Designing a minibinder for the EIIB domain of an E. coli sugar transporter

The target is the EIIB type-1 domain of the maltose-specific EIICB component of the Escherichia coli phosphotransferase system. Its site combines a largely hydrophobic stretch of strands, the neighbouring loops and a pair of arginines.

Target sequence: GYNVPAILEALGGADNIVSLDNCITRLRLSVKDMSLVNVQALKDNRAIGVVQLNQHNLQVVIGPQVQSVKDEMAGLMHTVQA

Starting minibinder, 86 residues: SKEEKRRLIEEAKEILSILLKELGERMGLSPRKIREGIRILLRMIEEGEIDPEVFRRRIGRFLDEKALEDLEEVYMILMRKIKENQ

The two are predicted to dock like this:
Amino acid sequence: GYNVPAILEALGGADNIVSLDNCITRLRLSVKDMSLVNVQALKDNRAIGVVQLNQHNLQVVIGPQVQSVKDEMAGLMHTVQA
Amino acid sequence: SKEEKRRLIEEAKEILSILLKELGERMGLSPRKIREGIRILLRMIEEGEIDPEVFRRRIGRFLDEKALEDLEEVYMILMRKIKENQ
Repeated sequence: GYNVPAILEALGGADNIVSLDNCITRLRLSVKDMSLVNVQALKDNRAIGVVQLNQHNLQVVIGPQVQSVKDEMAGLMHTVQA
Repeated sequence: SKEEKRRLIEEAKEILSILLKELGERMGLSPRKIREGIRILLRMIEEGEIDPEVFRRRIGRFLDEKALEDLEEVYMILMRKIKENQ
């Protein structure tokens, strides 16, 4: 499986994430502060690559298991906010 | 710059070849078929091919429709970035 808590931390934590969605192989994210995103940490945690679209939007290429990564991440973010 | 364009090309090759391999393996393609698909994909990247119909014709024999759509979207995003750095 994936170390989803580490992936979330590499994105700057739940407070840095404005929106989270996915395609078949990619996480689609908007973040508050791109400088908090640690691309190397994402790759160290099995991300295939990172595509930055603009100052606040990026995609993390995960692969075929991305839905489970997104669902677990959303769960972690909901728990923190609660 | 020429250095940034080259870096983007090599990055695109890395991301797209790994993604094609993982999608192909999930679909049960043989290693030989995966290597064939990757070879075609790398050639398209070097050629700067940006026509999605050409992409679908050349890569579509290796992937089902949903996997093909996803790989195509990543391909077009990366190729657009490369083209914008000319």

The target's strands supply Arg26, Arg28, Ile48, Val51, Gln52 and Val61, and its loops supply Ile24, Thr25 and Pro64. The binder meets them with helices 1 and 4. All structures and binding effects here are computed, not measured. Each mutant is built on and compared with the best design so far, the incumbent.

The first mutant combines L19Y, E22F and D70M. Binder Leu19 touches target Thr25 and Val61, and binder Glu22 touches target Pro64. Binder Asp70 hydrogen-bonds to target Ile24 and Thr25 and forms a salt bridge with target Arg26. Predicted affinity falls, and the mutant cannot be placed reliably. Methionine cannot replace aspartate's polar bonds, though the new rings may also be responsible.

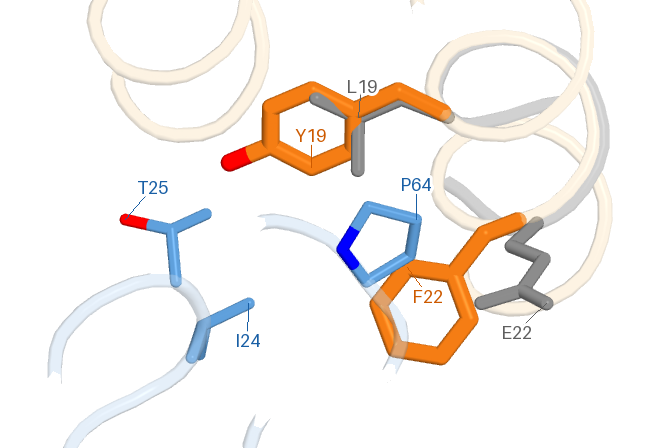
L19Y and E22F near target Ile24, Thr25 and Pro64, with the old binder overlaid on the new pose, old side chains gray, new ones orange and target residues blue. Dashes in these pictures mark polar contacts in a single prediction; a bond that most other predictions lack is treated as absent in the text.

Next come L23R, I77W and K81S. Binder Leu23 rests against target Thr25, binder Ile77 skims the strands, and binder Lys81 hydrogen-bonds to the backbone of target Gln52. Predicted affinity is lower, with no dependable model of the complex. A charge in place of leucine or the bulk of tryptophan could be the cause.

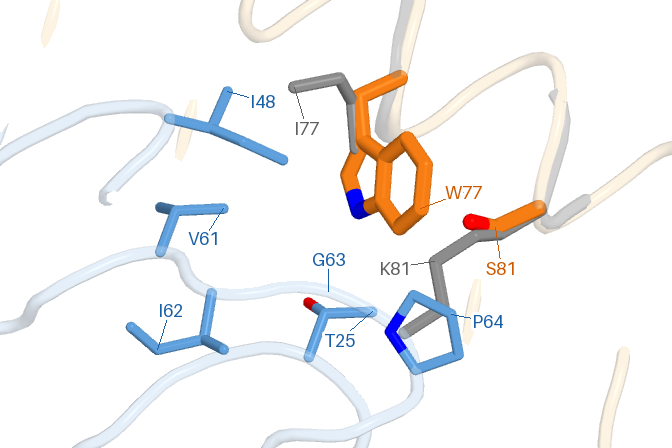
I77W and K81S, old binder overlaid on the new pose, with target Thr25, Ile48, Val61 and Pro64.

L23Q, K66Y and E73N replace side chains that contact target Thr25, Ile24 and Arg26, respectively. Predicted affinity probably falls. The binding geometry is uncertain, but neutral asparagine cannot preserve the salt bridge made by binder Glu73.

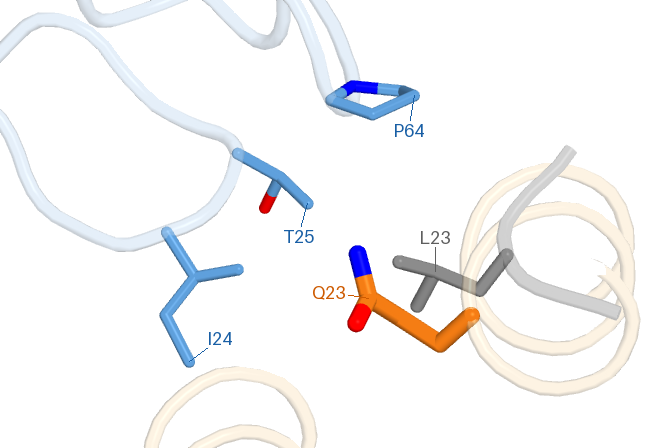
L23Q beside target Ile24, Thr25 and Pro64.

E73D, I77Q, K81N and I82V all lie on helix 4. Binder Glu73 pairs with target Arg26 and binder Lys81 with target Gln52, while binder Ile77 and Ile82 make little or no contact. Predicted affinity drops, and no clear pose emerges. The shorter side chains at 73 and 81 may fail to reach their partners.

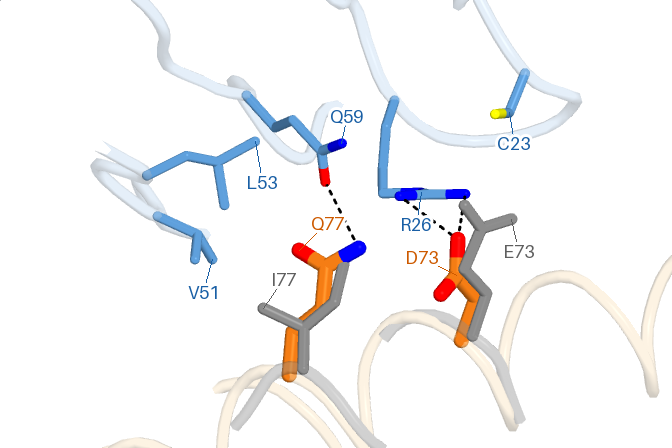
I77Q and E73D with target Arg26, Val51, Leu53 and Gln59.

On helix 1, I18S changes a residue touching target Ile48, and L19M one touching target Thr25 and Val61. Predicted affinity is about the same, so the starting design stays. The pose is too uncertain to explain why.

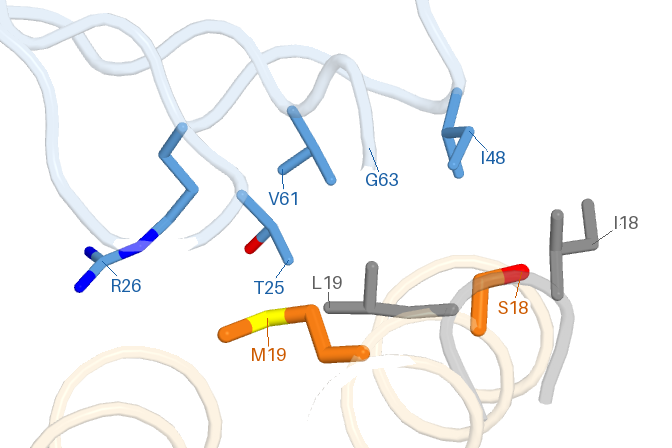
L19M and I18S near target Thr25, Ile48 and Val61.

R26Y and K81S replace the binder's own Arg26, which lies against target Pro64, and the lysine bonded to target Gln52. Predicted affinity rises, and this mutant becomes the incumbent. Binder Tyr26 keeps the proline contact, while binder Ser81 has no lasting partner. Aromatic rings stack well on proline, which could explain the gain, although neither mutation is tested alone.

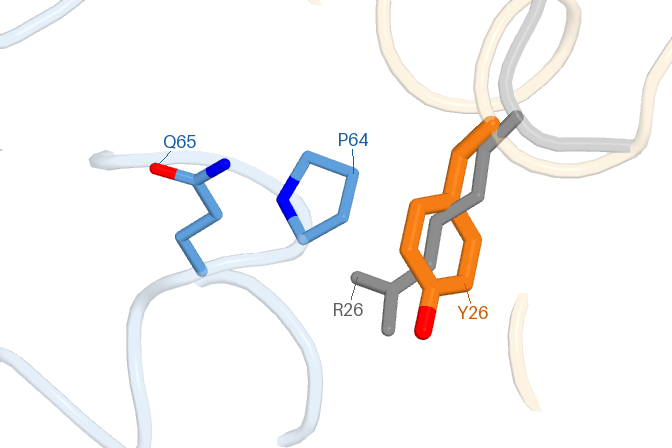
R26Y beside target Pro64 and Gln65.

The next mutant carries E22A, Y26F, D64P and S81Q. Binder Glu22 now only grazes target Ile48 and Pro64, binder Tyr26 covers that proline, and the other two positions have no steady contact. Predicted affinity holds level, and the incumbent stays. Binder Ala22 and Phe26 both meet the proline, and binder Gln81 bonds to the backbone of target Gln52. The tyrosine hydroxyl seems dispensable.

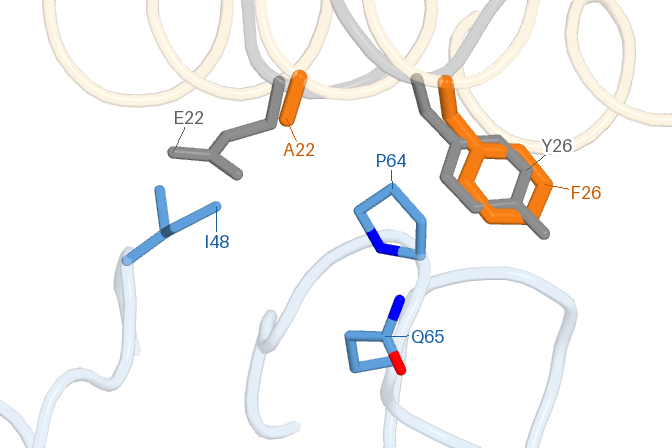
Y26F and E22A with target Ile48, Pro64 and Gln65.

E11W, L19F, A67W and D70Y introduce aromatic rings. Binder Glu11 and Ala67 brush target Lys43 and Ile24, respectively, binder Leu19 contacts target Thr25 and Val61, and binder Asp70 bonds to target Thr25 and Arg26. Predicted affinity falls steeply, and the binder has no well-defined placement. Both mutants that alter binder positions 19 and 70 together have lost ground, suggesting crowding, a need for the aspartate, or both.

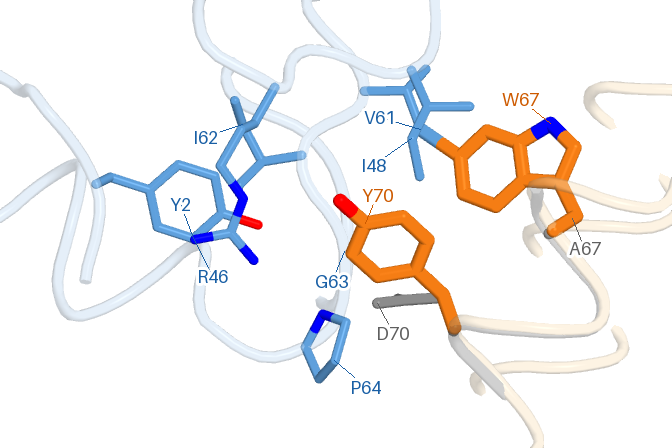
D70Y and A67W, old binder overlaid on the new pose, with target Arg46, Ile48, Val61 and Pro64.

Among L20F, R43E, V74L and I82V, only V74L changes a residue in steady contact, a valine against target Arg26. Predicted affinity is far higher, and all four mutations carry forward. Binder Leu74 reaches target Val61 as well as Arg26. Binder Leu19 gains target Ile48, binder Asp70 rearranges its hydrogen bonds, and binder Ile77 loses target Val51. The longer leucine plausibly fills a hydrophobic gap, though the other mutations may help by adjusting the binder's fold.

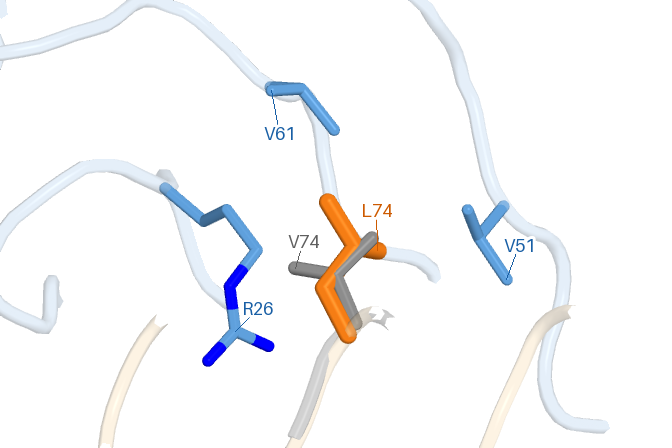
V74L with target Arg26, Val51 and Val61.

K2R, E22A and Y26F change a lysine outside the interface and two residues touching target Pro64. Predicted affinity barely moves, and none is kept. Both proline contacts survive. New salt bridges to target Lys43 and Arg28 may be offset by a lost contact with target Ile48 and a lost hydrogen bond to target Ile24.

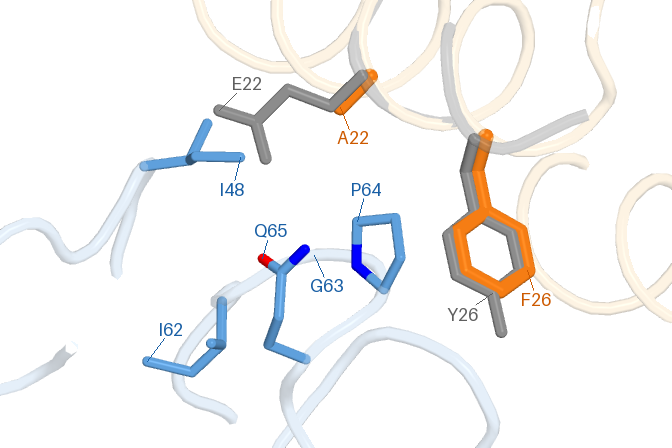
E22A and Y26F near target Ile48, Gly63 and Pro64.

Y26F is then paired with M27L, changing the ring on target Pro64 and a neighbouring methionine with no stable target contact. Predicted affinity is essentially unchanged, as is the incumbent. The phenylalanine still meets the proline and the leucine stays off the target, consistent with either ring doing the same job.

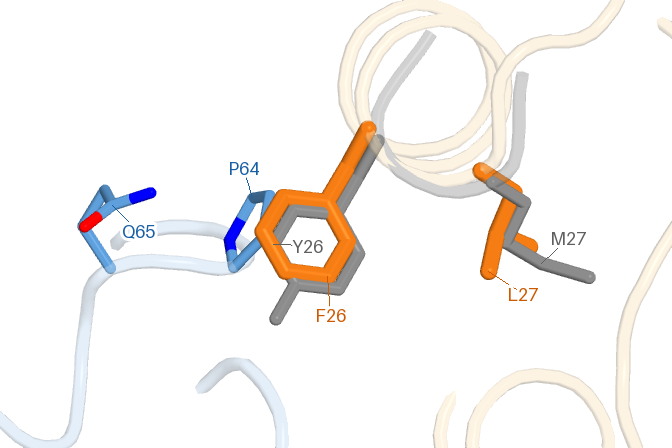
Y26F and M27L with target Pro64 and Gln65.

M27L, A67F and S81Q alter three residues that have no steady hold on the target. Predicted affinity rises, making this the incumbent. Binder Phe67 nestles against target Ile24, Thr25 and Pro64, binder Gln81 bonds to the backbone of target Gln52, and binder Leu78 gains target Val51. The ring spanning both loops is the likeliest contributor, since the other two mutations have appeared in neutral mutants, but it is not isolated.

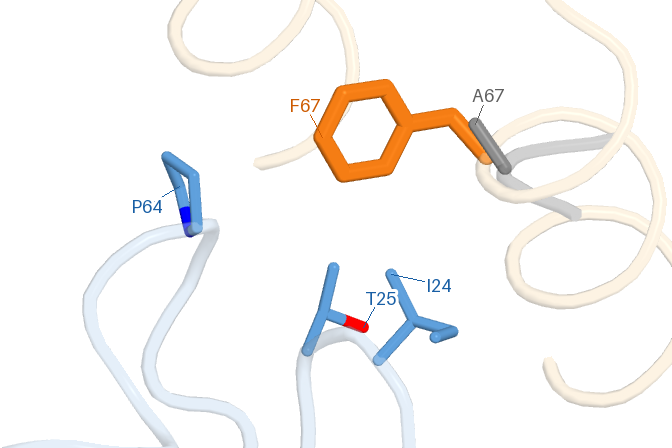
A67F beside target Ile24, Thr25 and Pro64.

E22M and E73Y replace two glutamates, the first touching target Ile48 and the second now pairing with target Arg26 and Arg28. Predicted affinity is slightly lower. Binder Met22 adds contact with target Gly63 and Pro64, but binder Tyr73 merely leans on target Arg26, and binder Phe67 loses target Thr25 and Pro64. The missing salt bridges and loosened ring may outweigh the added packing.

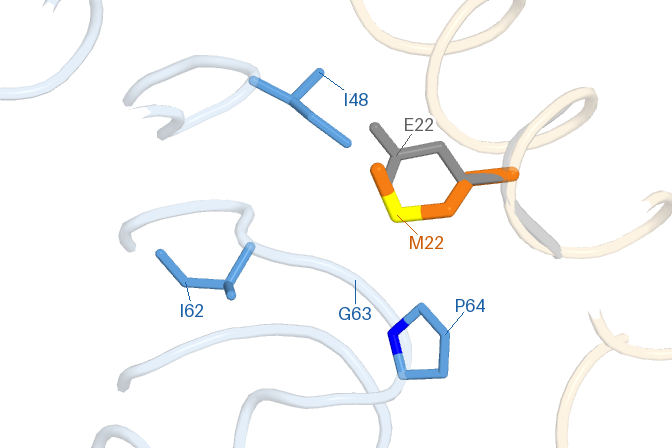
E22M with target Ile48, Ile62, Gly63 and Pro64.

E22A and Y26F return with E69K and E84A. The first two positions touch target Ile48 and Pro64, respectively, and the others lack a regular partner. There is no appreciable shift in predicted affinity, so the incumbent remains. Binder Phe26 holds the proline while binder Ala22 only brushes it, suggesting that position 22 contributes little.

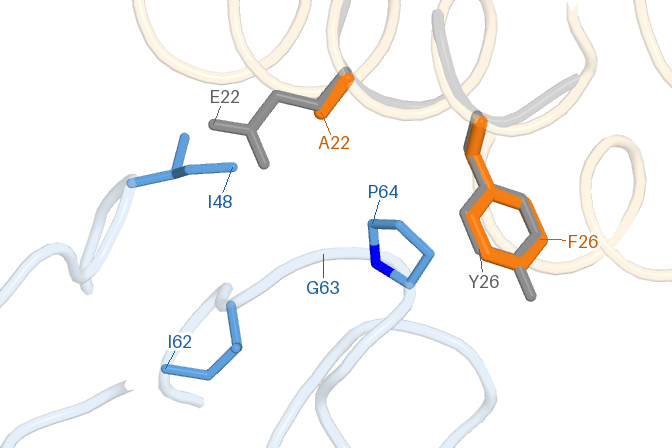
E22A and Y26F beside target Ile48 and Pro64.

L23Y, K66V and F67Y face the target's loops. Binder Leu23 and Phe67 share target Thr25 and Pro64, and the phenylalanine also covers target Ile24, which binder Lys66 grazes. Predicted affinity is far lower. Binder Tyr23 hydrogen-bonds to target Thr25, and binder Val66 and Tyr67 touch target Ile24, but binder positions 23, 26 and 67 all lose target Pro64. The added bulk and hydroxyls probably disrupt a snug hydrophobic cluster.

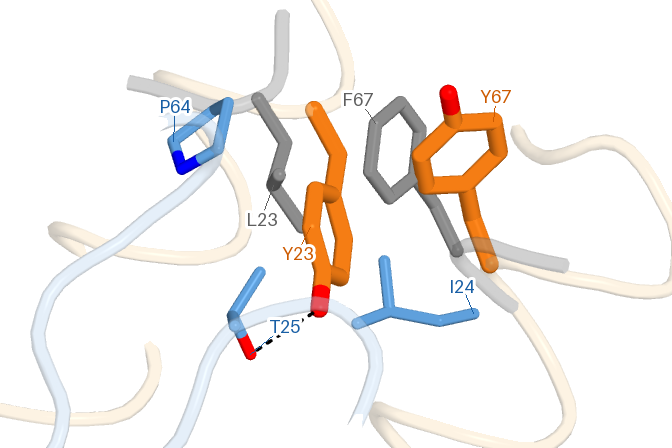
F67Y and L23Y with target Ile24, Thr25 and Pro64.

E22I changes the glutamate on target Ile48, and L23M the leucine on target Thr25 and Pro64. Predicted affinity stays about level, and neither is adopted. Binder Ile22 reaches both target Ile48 and Pro64, while binder Met23 only skims target Thr25 and binder Phe67 loses that threonine. The gains and losses may cancel.

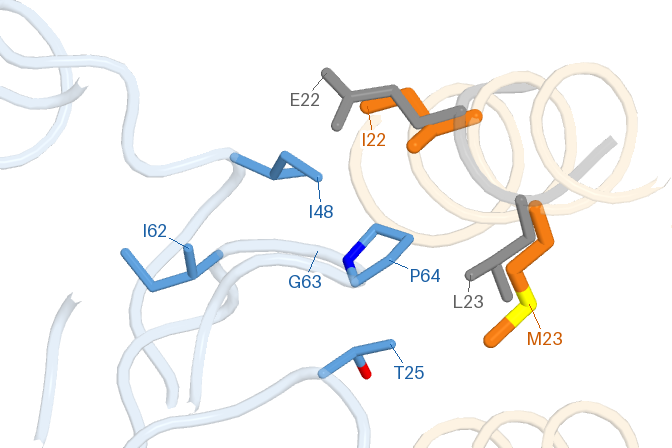
E22I and L23M near target Thr25, Ile48 and Pro64.

I18G, G48E, E53R and Q81N come next. Binder Ile18 touches target Ile48 and binder Gln81 bonds to target Gln52, while binder Gly48 and Glu53 sit outside the interface. Predicted affinity is much the same, leaving the incumbent in place. Binder Gly18 hardly reaches the target and binder Asn81 loses the hydrogen bond, so both contacts appear peripheral.

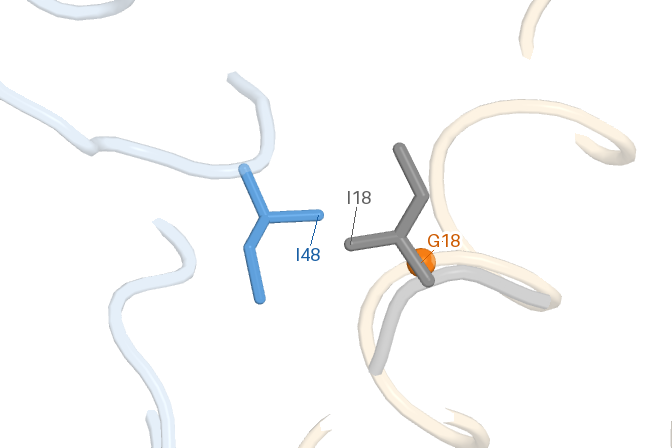
I18G beside target Ile48.

Another mutant combines Y26F, I77R, Q81N and N85A. Binder Tyr26 and Gln81 engage target Pro64 and Gln52, respectively, binder Ile77 lightly touches the strands around target Arg26 and Val51, and binder Asn85 has no steady contact. Predicted affinity falls. Binder Arg77 lies against target Val51 and Leu53 but brings its positive charge near target Arg26. Repulsion is a plausible cause, alongside packing lost by binder Phe67 and Leu78.

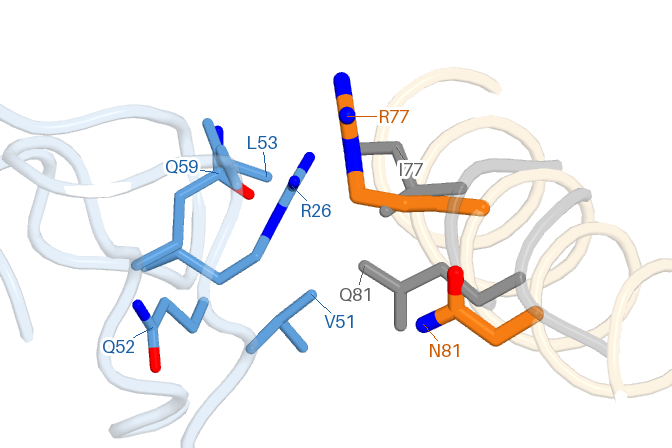
I77R and Q81N with target Arg26, Val51, Gln52 and Leu53.

E3K, Y26F and K33E reverse two charges away from the interface and change the ring on target Pro64. Predicted affinity shows no real change, and the mutations are left behind. The ring keeps its contact, and a lost hydrogen bond between the backbone of binder Asp70 and target Arg26 has no evident cost.

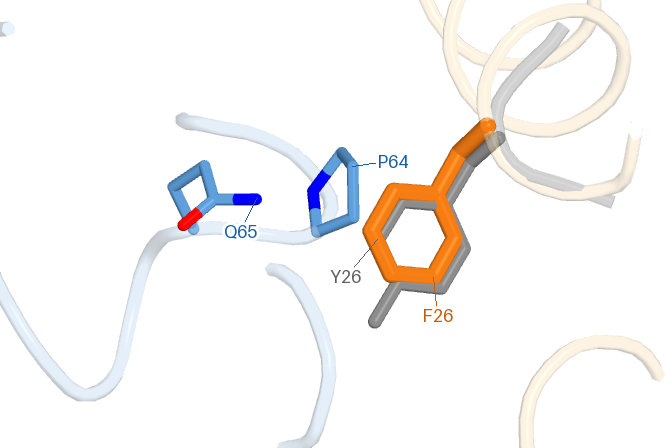
Y26F near target Pro64 and Gln65.

The best design overall is the incumbent established by M27L, A67F and S81Q. Relative to the start it carries L20F, R26Y, M27L, R43E, A67F, V74L, K81Q and I82V. Its predicted affinity is far higher, and its interface is modelled with confidence.

Final sequence: SKEEKRRLIEEAKEILSILFKELGEYLGLSPRKIREGIRILLEMIEEGEIDPEVFRRRIGRFLDEKFLEDLEELYMILMRQVKENQ

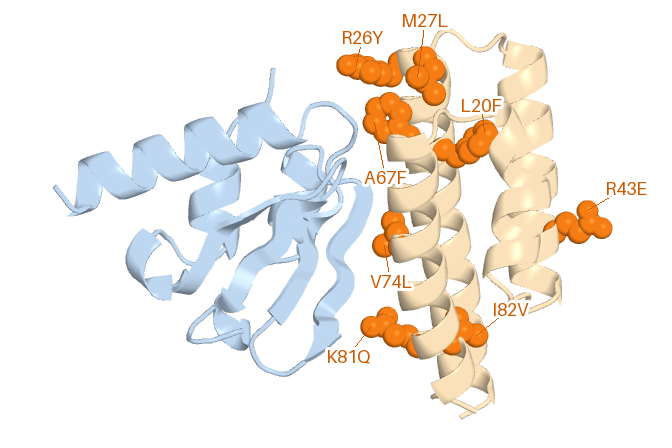
The final complex, with the target pale blue, the binder pale orange and side chains that differ from the start as orange spheres.

The predictions favor a binder that surrounds target Pro64 and the nearby Ile24 and Thr25 with close hydrophobic packing: leucine at binder position 23, tyrosine or phenylalanine at 26, and phenylalanine at 67. Over target Ile48, Val51 and Val61, they favor aliphatic side chains, supplied by binder Ile15, Leu19, Leu74 and Leu78. Acidic residues complete the interface, with binder Asp70 bonding to target Ile24, Thr25 and Arg26, and binder Glu73 pairing with target Arg26 and Arg28. Binder positions 18, 22 and 81 appear more forgiving.

The predictions argue against giving up those acids, putting an aromatic ring at binder position 19, placing tyrosines at 23 and 67 together, or bringing a positive charge to 77. Because every mutant changes several residues, these preferences are firmer for the combinations than for any single side chain.